Target, Replicative helicase inhibitor G39P N-terminal domain-containing protein: MNQTEVAKLLTVASAIDNRTVSDEQVIAWHAALRHLPFEVAQEALVRHFRDSTEYLLPGHISKQAKVIRAEQEREARIRRQIEPPRPITLDRPALEAETAQWTAFYRQHPEQRALDAGRVP

Starting nanobody binder, numbered sequentially along the chain: QVQLQESGGGLVQPGGSLRLSCAASGDTSGIISMGWYRQAPGHQRELVAVKFSNGLILYTESVKGRFTISRDNARKMVYLQMNSLKPEDTAVYYCNAEVFGGLSSPNLFYDYWGQGTQVTVSS

Co-folded model of the target and the binder:
Amino acid sequence: MNQTEVAKLLTVASAIDNRTVSDEQVIAWHAALRHLPFEVAQEALVRHFRDSTEYLLPGHISKQAKVIRAEQEREARIRRQIEPPRPITLDRPALEAETAQWTAFYRQHPEQRALDAGRVP
Amino acid sequence: QVQLQESGGGLVQPGGSLRLSCAASGDTSGIISMGWYRQAPGHQRELVAVKFSNGLILYTESVKGRFTISRDNARKMVYLQMNSLKPEDTAVYYCNAEVFGGLSSPNLFYDYWGQGTQVTVSS
Repeated sequence: MNQTEVAKLLTVASAIDNRTVSDEQVIAWHAALRHLPFEVAQEALVRHFRDSTEYLLPGHISKQAKVIRAEQEREARIRRQIEPPRPITLDRPALEAETAQWTAFYRQHPEQRALDAGRVP
Repeated sequence: QVQLQESGGGLVQPGGSLRLSCAASGDTSGIISMGWYRQAPGHQRELVAVKFSNGLILYTESVKGRFTISRDNARKMVYLQMNSLKPEDTAVYYCNAEVFGGLSSPNLFYDYWGQGTQVTVSS
């Protein structure tokens, strides 16, 4: 996660809790969180503001990031056990796009993944 | 839902100046940053400058002291004043706006891009 991405997260936080954001804060937060993927840090921020009344600090992002990464690993293991249906086609790029769409769908809908995994081929 | 239109690109000699302009239209209420990226042939698109709604400004190191980003919120405009231009500044410059999608949105941020404006620095 780069400094621009940290500044985005802090700007969202400032819109919610009215904090002042400075260059020094961006540098300090970047030092604490630079190892995290931006997508994980975004989800961690969302979970914090949905579930907590605490003033957001870098440690809250780190704590939620561990939970989110564990969930992502569990979903990846399940996904490797399920392949989406493949149409017969001469166009390999279209087939790859369809597979990616099914993968994205099941990542967002784990209950539907379980239902579809029970279907007879 | 945000449309961006750049202007102000062109051909300039080394050491010269240009001012890029970007007009935002459509649903601009959720914009949290506006800025400029550039892409030279054979290179990845890179950040040049960004201004956040809370007043924070970031520049890439190679343009600090030479480029200045500014914003006119009333006119929904962002500007890039480019001074002391060098041949390595030659690129297509893209205006970017980022919108906060909300905590319940599928995406926290949405990116919008202009079509780009060519800046060429050559003798």

All structures and binding outcomes here were computed, and none was measured.

## Candidate 1

For predicted binding, L56I with L58F in the binder's CDR2 was beneficial. I56 kept target D23 and V26 and traded A7 for V21 and S22. The larger F58 ring covered target Q3, T4 and A7, where leucine had reached only T4. This candidate became the parent sequence.

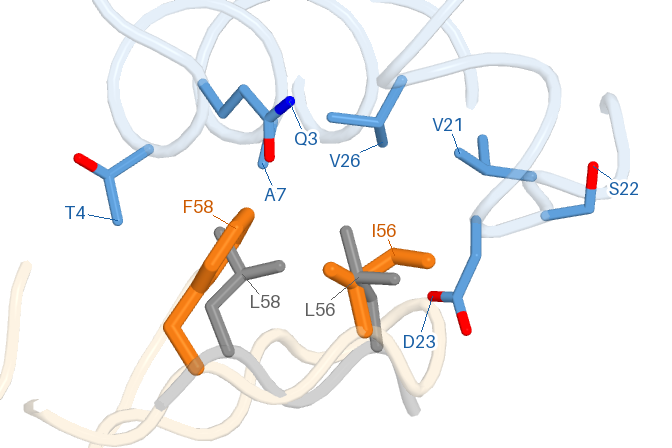
L56I and L58F (old side chains gray, new orange) with target Q3, T4, A7, V21, S22, D23 and V26 (blue). Each close-up shows one of several predicted models, with close polar atoms joined by dashes; the description keeps to bonds found in a majority of the models.

## Candidate 2

The computed effect of F52Y on affinity was detrimental. This CDR2 ring still lay against target A7 and K8, and its new hydroxyl hydrogen-bonded to the T4 backbone. That bond may not have repaid the cost of taking the hydroxyl out of water. F52 was retained.

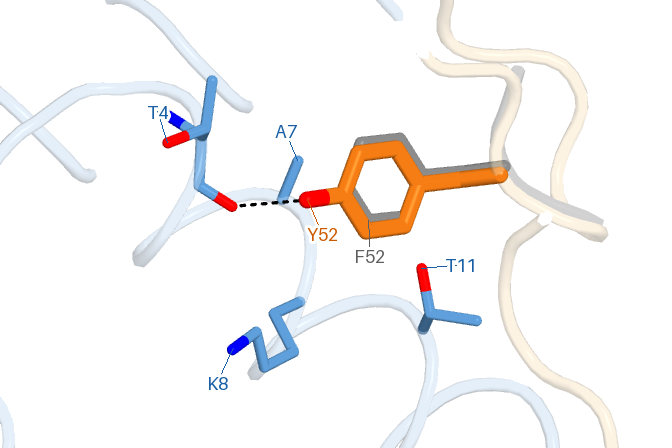
F52Y beside target T4, A7, K8 and T11.

## Candidate 3

The I32P and N54K substitutions compromised predicted affinity. In CDR1, proline only grazed target T11, against which isoleucine had rested. In CDR2, K54 kept target V21 but hydrogen-bonded to S14 instead of T11. Both substitutions loosened contact with T11, a possible cause of the loss, and neither was kept.

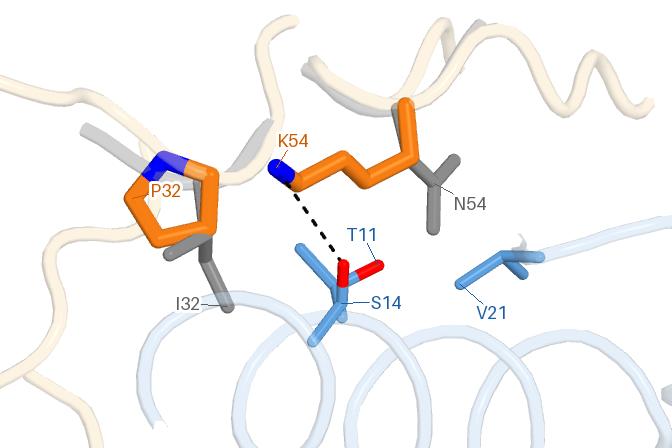
N54K and I32P near target T11, S14 and V21, with the parent overlaid on the new pose.

## Candidate 4

Here I56W, F58S and L103M lowered modelled binding. S58 lost its hold on target Q3, T4 and A7, while W56 took over those residues and hydrogen-bonded to D23, leaving V21 and S22. In CDR3, M103 exchanged target I16 for L45. One bulky ring may have been a poor replacement for two well-placed side chains, though methionine could also have contributed. The parent sequence stood.

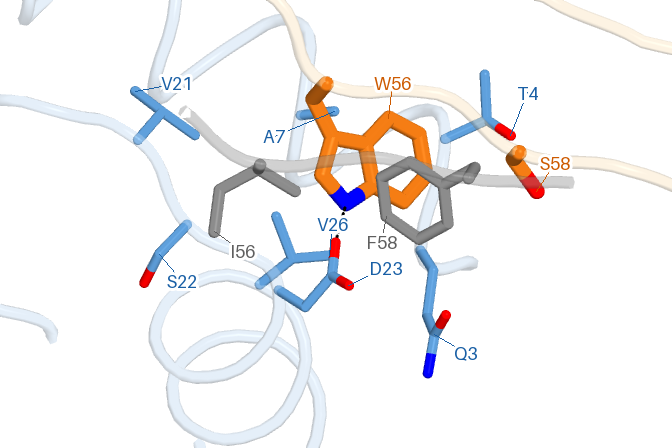
I56W and F58S with target Q3, T4, A7, V21, S22, D23 and V26.

## Candidate 5

With I56F and F58S, the binder was expected to bind far less avidly. F56 touched target A7 and V26, giving up V21, S22 and D23. S58 hydrogen-bonded to target T4 but lacked the ring's broad contact. Packing thinned at both positions, which probably outweighed the new bond, and the pair was dropped.

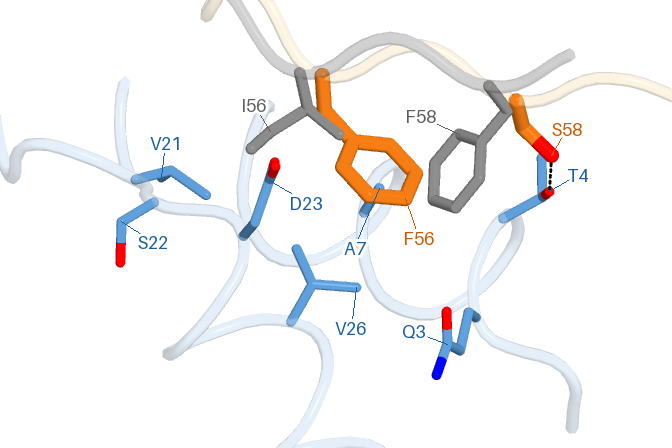
I56F and F58S with target Q3, T4, A7, V21, S22, D23 and V26.

## Candidate 6

E98D, S104G and F109L, all in CDR3, appeared to improve predicted binding. The shorter D98 kept the salt bridge to target K8 without glutamate's packing. L109 held target K8 and V12 but not F38 or Q42, and position 104 made no lasting contact before or after.

Elsewhere, binder F100 gained target A15 and I16, binder L108 gained V12, and binder I56 lost D23 and V26. Smaller residues may have let CDR3 settle against the target helix, though no single substitution could be credited. All three entered the parent sequence.

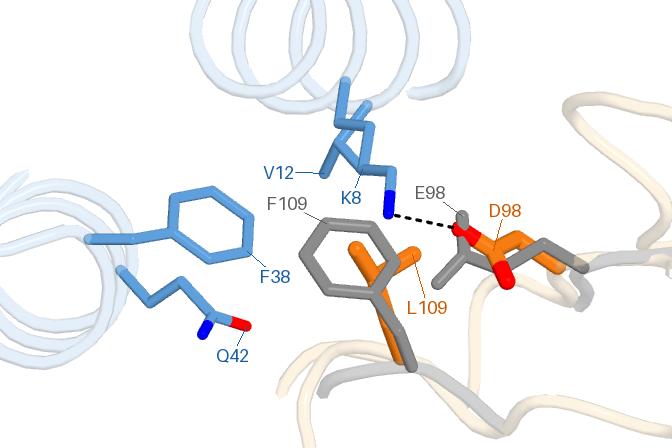
F109L and E98D with target K8, V12, F38 and Q42.

## Candidate 7

For predicted binding, L103I was inconsequential. Isoleucine kept leucine's contacts with target I16, V46 and F49 and added R50. This largely hydrophobic patch seemed to accept either isomer, and the parent sequence kept L103.

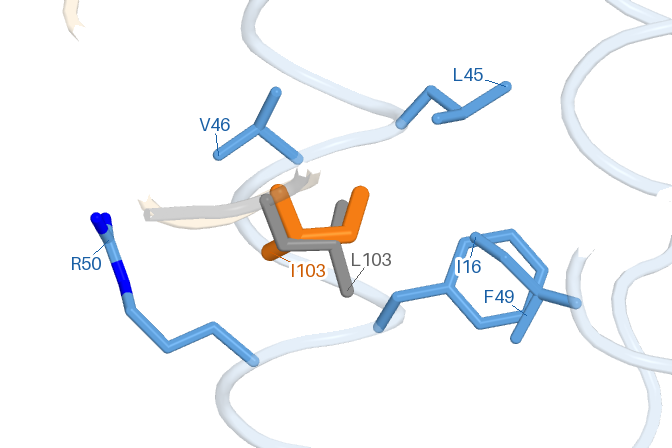
L103I among target I16, L45, V46, F49 and R50.

## Candidate 8

The computed effect of L103G with L108I on affinity was severely detrimental. In the parent sequence, these CDR3 leucines together covered target V12, I16, Q42, L45, V46 and F49. The candidate could not be placed reliably, so its contacts were unknown. Glycine removes a hydrophobic side chain and loosens the backbone, a plausible cause, but L108I was not tested alone. Both leucines stayed.

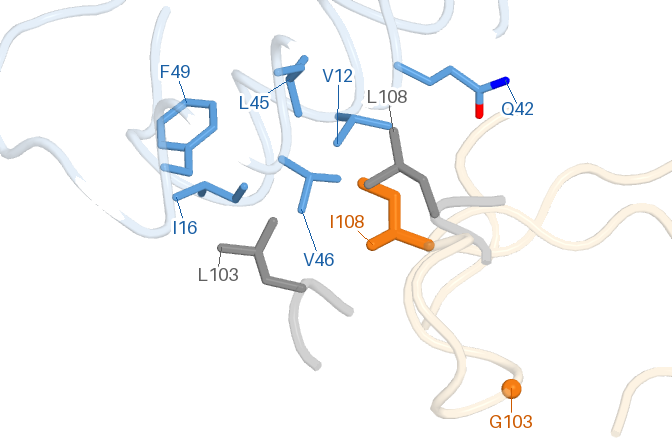
L108I and L103G overlaid on the parent pose, with target V12, I16, Q42, L45, V46 and F49.

## Candidate 9

The D98N and F100Y substitutions greatly compromised predicted affinity. Neutral N98 lost the salt bridge to target K8, Y100 lost the packing against V12, A15 and I16, and the binder shifted on the target. Removing the charge, bringing a hydroxyl to a nonpolar patch, or both could have displaced CDR3. Neither was carried forward.

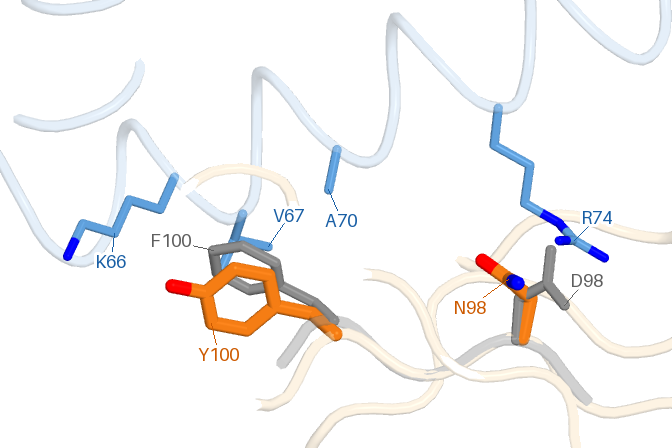
F100Y and D98N with target K66, V67, A70 and R74, the parent overlaid on the new pose.

## Candidate 10

Here I32N and F100M sharply lowered modelled binding. N32 stayed on target T11 and hydrogen-bonded to the K8 backbone, while M100 kept V12 and A15 but lost I16. Binder N54 gained packing on target T11, but binder D98 lost its salt bridge to K8. As in candidate 9, a large drop accompanied loss of both that bridge and F100, suggesting that one or both mattered. The parent sequence was unchanged.

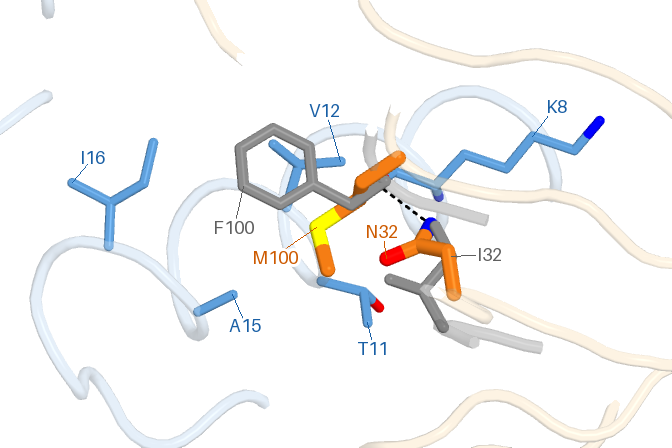
I32N and F100M with target K8, T11, V12, A15 and I16.

## Candidate 11

With I32Y, I56H and L109W, the binder was expected to bind far less avidly. In the parent sequence, I32 met target K8 and T11, I56 met V21 and S22, and L109 met K8 and V12. Three rings in place of aliphatic side chains may have crowded the interface, but no dependable pose emerged to show this. The candidate was set aside.

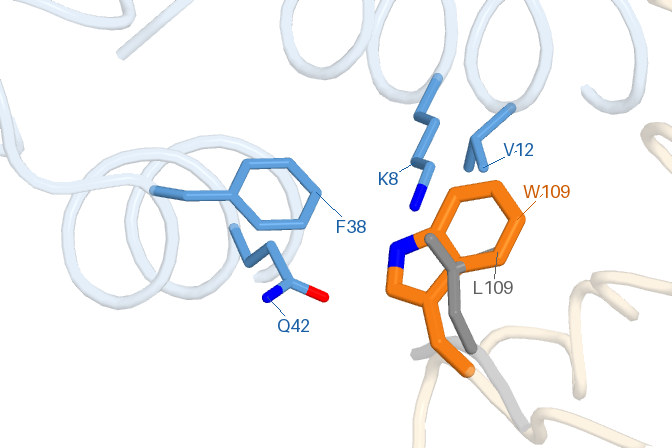
L109W overlaid on the parent pose, with target K8, V12, F38 and Q42.

## Candidate 12

F52Y with I56R appeared to impair predicted binding severely. F52 had lain against target T4, A7, K8 and T11, and I56 against V21 and S22; the new arrangement was too uncertain to read. F52Y alone had cost less in an earlier parent, so the long, charged arginine probably added to the damage. Neither was kept.

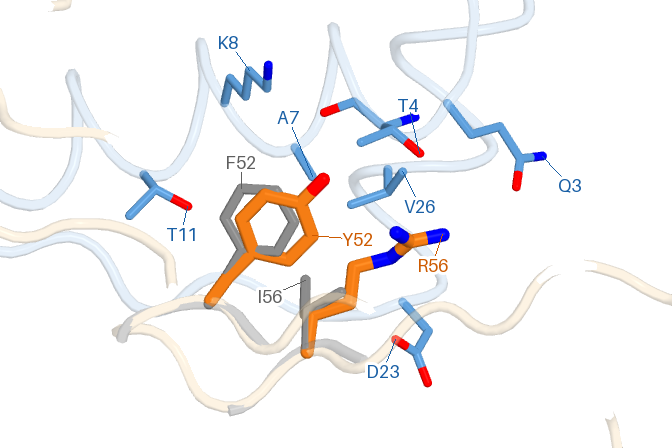
F52Y and I56R overlaid on the parent pose, with target Q3, T4, A7, K8, T11, D23 and V26.

## Candidate 13

For predicted binding, F52D with L108I was very harmful. No trustworthy complex was obtained. Aspartate put a short, charged group where a ring had covered target T4, A7, K8 and T11, likely sacrificing packing. L108I had now appeared in two large losses, however, and could not be cleared. The parent sequence stood.

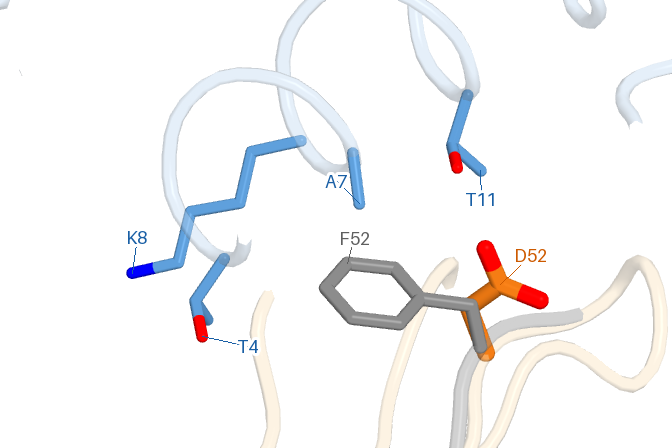
F52D overlaid on the parent pose, with target T4, A7, K8 and T11.

## Candidate 14

The computed effect of N54V on affinity was beneficial. Valine replaced the hydrogen bond to target T11 with packing and kept V21, while binder I56 regained target D23 and V26. The methyl groups of T11 and V21 probably suited a compact nonpolar partner better than an amide. V54 joined the parent sequence.

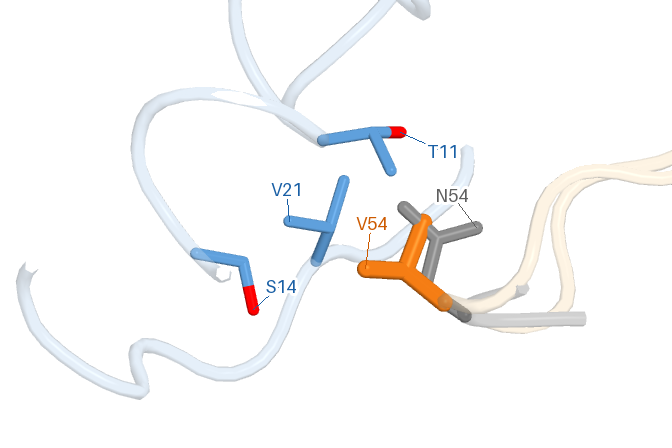
N54V beside target T11, S14 and V21.

## Candidate 15

The F58L substitution left predicted affinity about the same. Leucine touched target T4 but not Q3 or A7, and binder F52 lost T4, so the reduced contact did not explain the steady result. This reversion hinted that L56I had mattered more in candidate 1, although the background had since changed. F58 stayed.

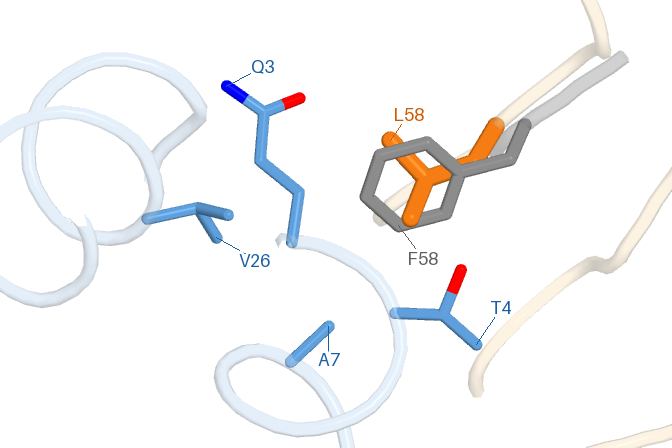
F58L with target Q3, T4, A7 and V26.

## Candidate 16

Here F52L and I56F greatly lowered modelled binding. L52 kept target A7 and K8 but lost T4. F56 again left target V21, S22 and D23, and binder F58 came away from Q3, T4 and A7. A ring at 56 may have disturbed the seating of CDR2, though its effect was never isolated. The pair was dropped.

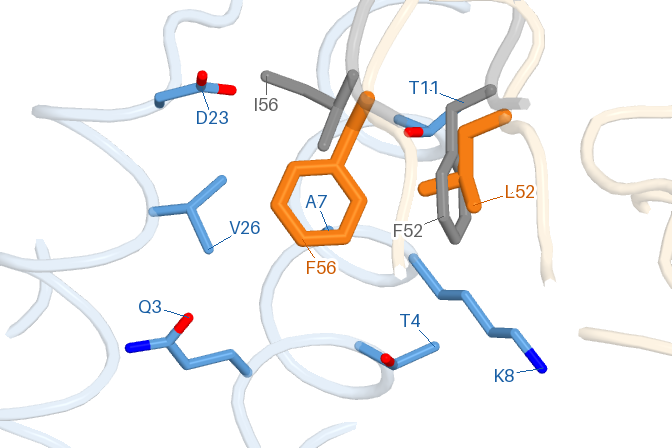
I56F and F52L with target Q3, T4, A7, K8, T11, D23 and V26.

## Final design

Candidate 14 was the best overall, carrying N54V, L56I, L58F, E98D, S104G and F109L. Its interface was modelled with confidence, and its predicted binding was far better than that of the starting nanobody.

Final sequence: QVQLQESGGGLVQPGGSLRLSCAASGDTSGIISMGWYRQAPGHQRELVAVKFSVGIIFYTESVKGRFTISRDNARKMVYLQMNSLKPEDTAVYYCNADVFGGLGSPNLLYDYWGQGTQVTVSS

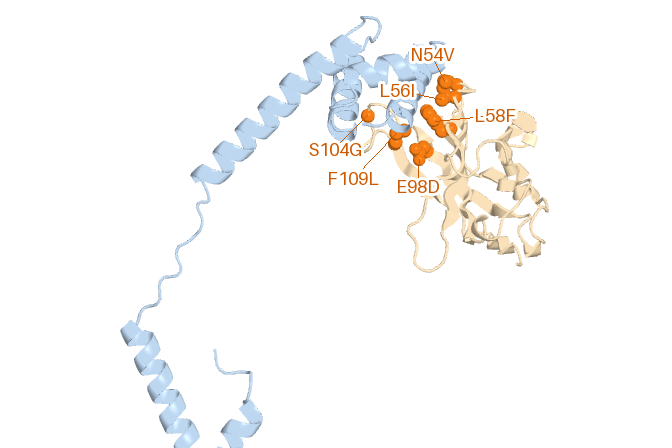
The final complex, target pale blue and binder pale orange, with side chains that differ from the start as orange spheres.

## What the target wants

The predictions favored a mostly hydrophobic binder surface with one salt bridge, from D98 to target K8. In CDR2, they preferred phenylalanine at 52 against target T4, A7 and K8, valine at 54 against T11 and V21, and isoleucine at 56 against V21, S22, D23 and V26. Position 58 accepted phenylalanine or leucine. In CDR3, they favored F100 over target V12, A15 and I16, leucine or isoleucine at 103 against I16, V46 and F49, and leucines at 108 and 109 around V12. In CDR1, I32 added packing on target K8 and T11.

The predictions disfavored tyrosine at binder position 52. They also disfavored combinations that put rings or arginine at 56, serine at 58 or glycine at 103, replaced I32 or F100, or removed the charge at 98, although individual blame was unresolved. Every candidate that gained a hydrogen bond at a substituted position fared worse, so close nonpolar fit, with the salt bridge preserved, was the better guide to predicted binding.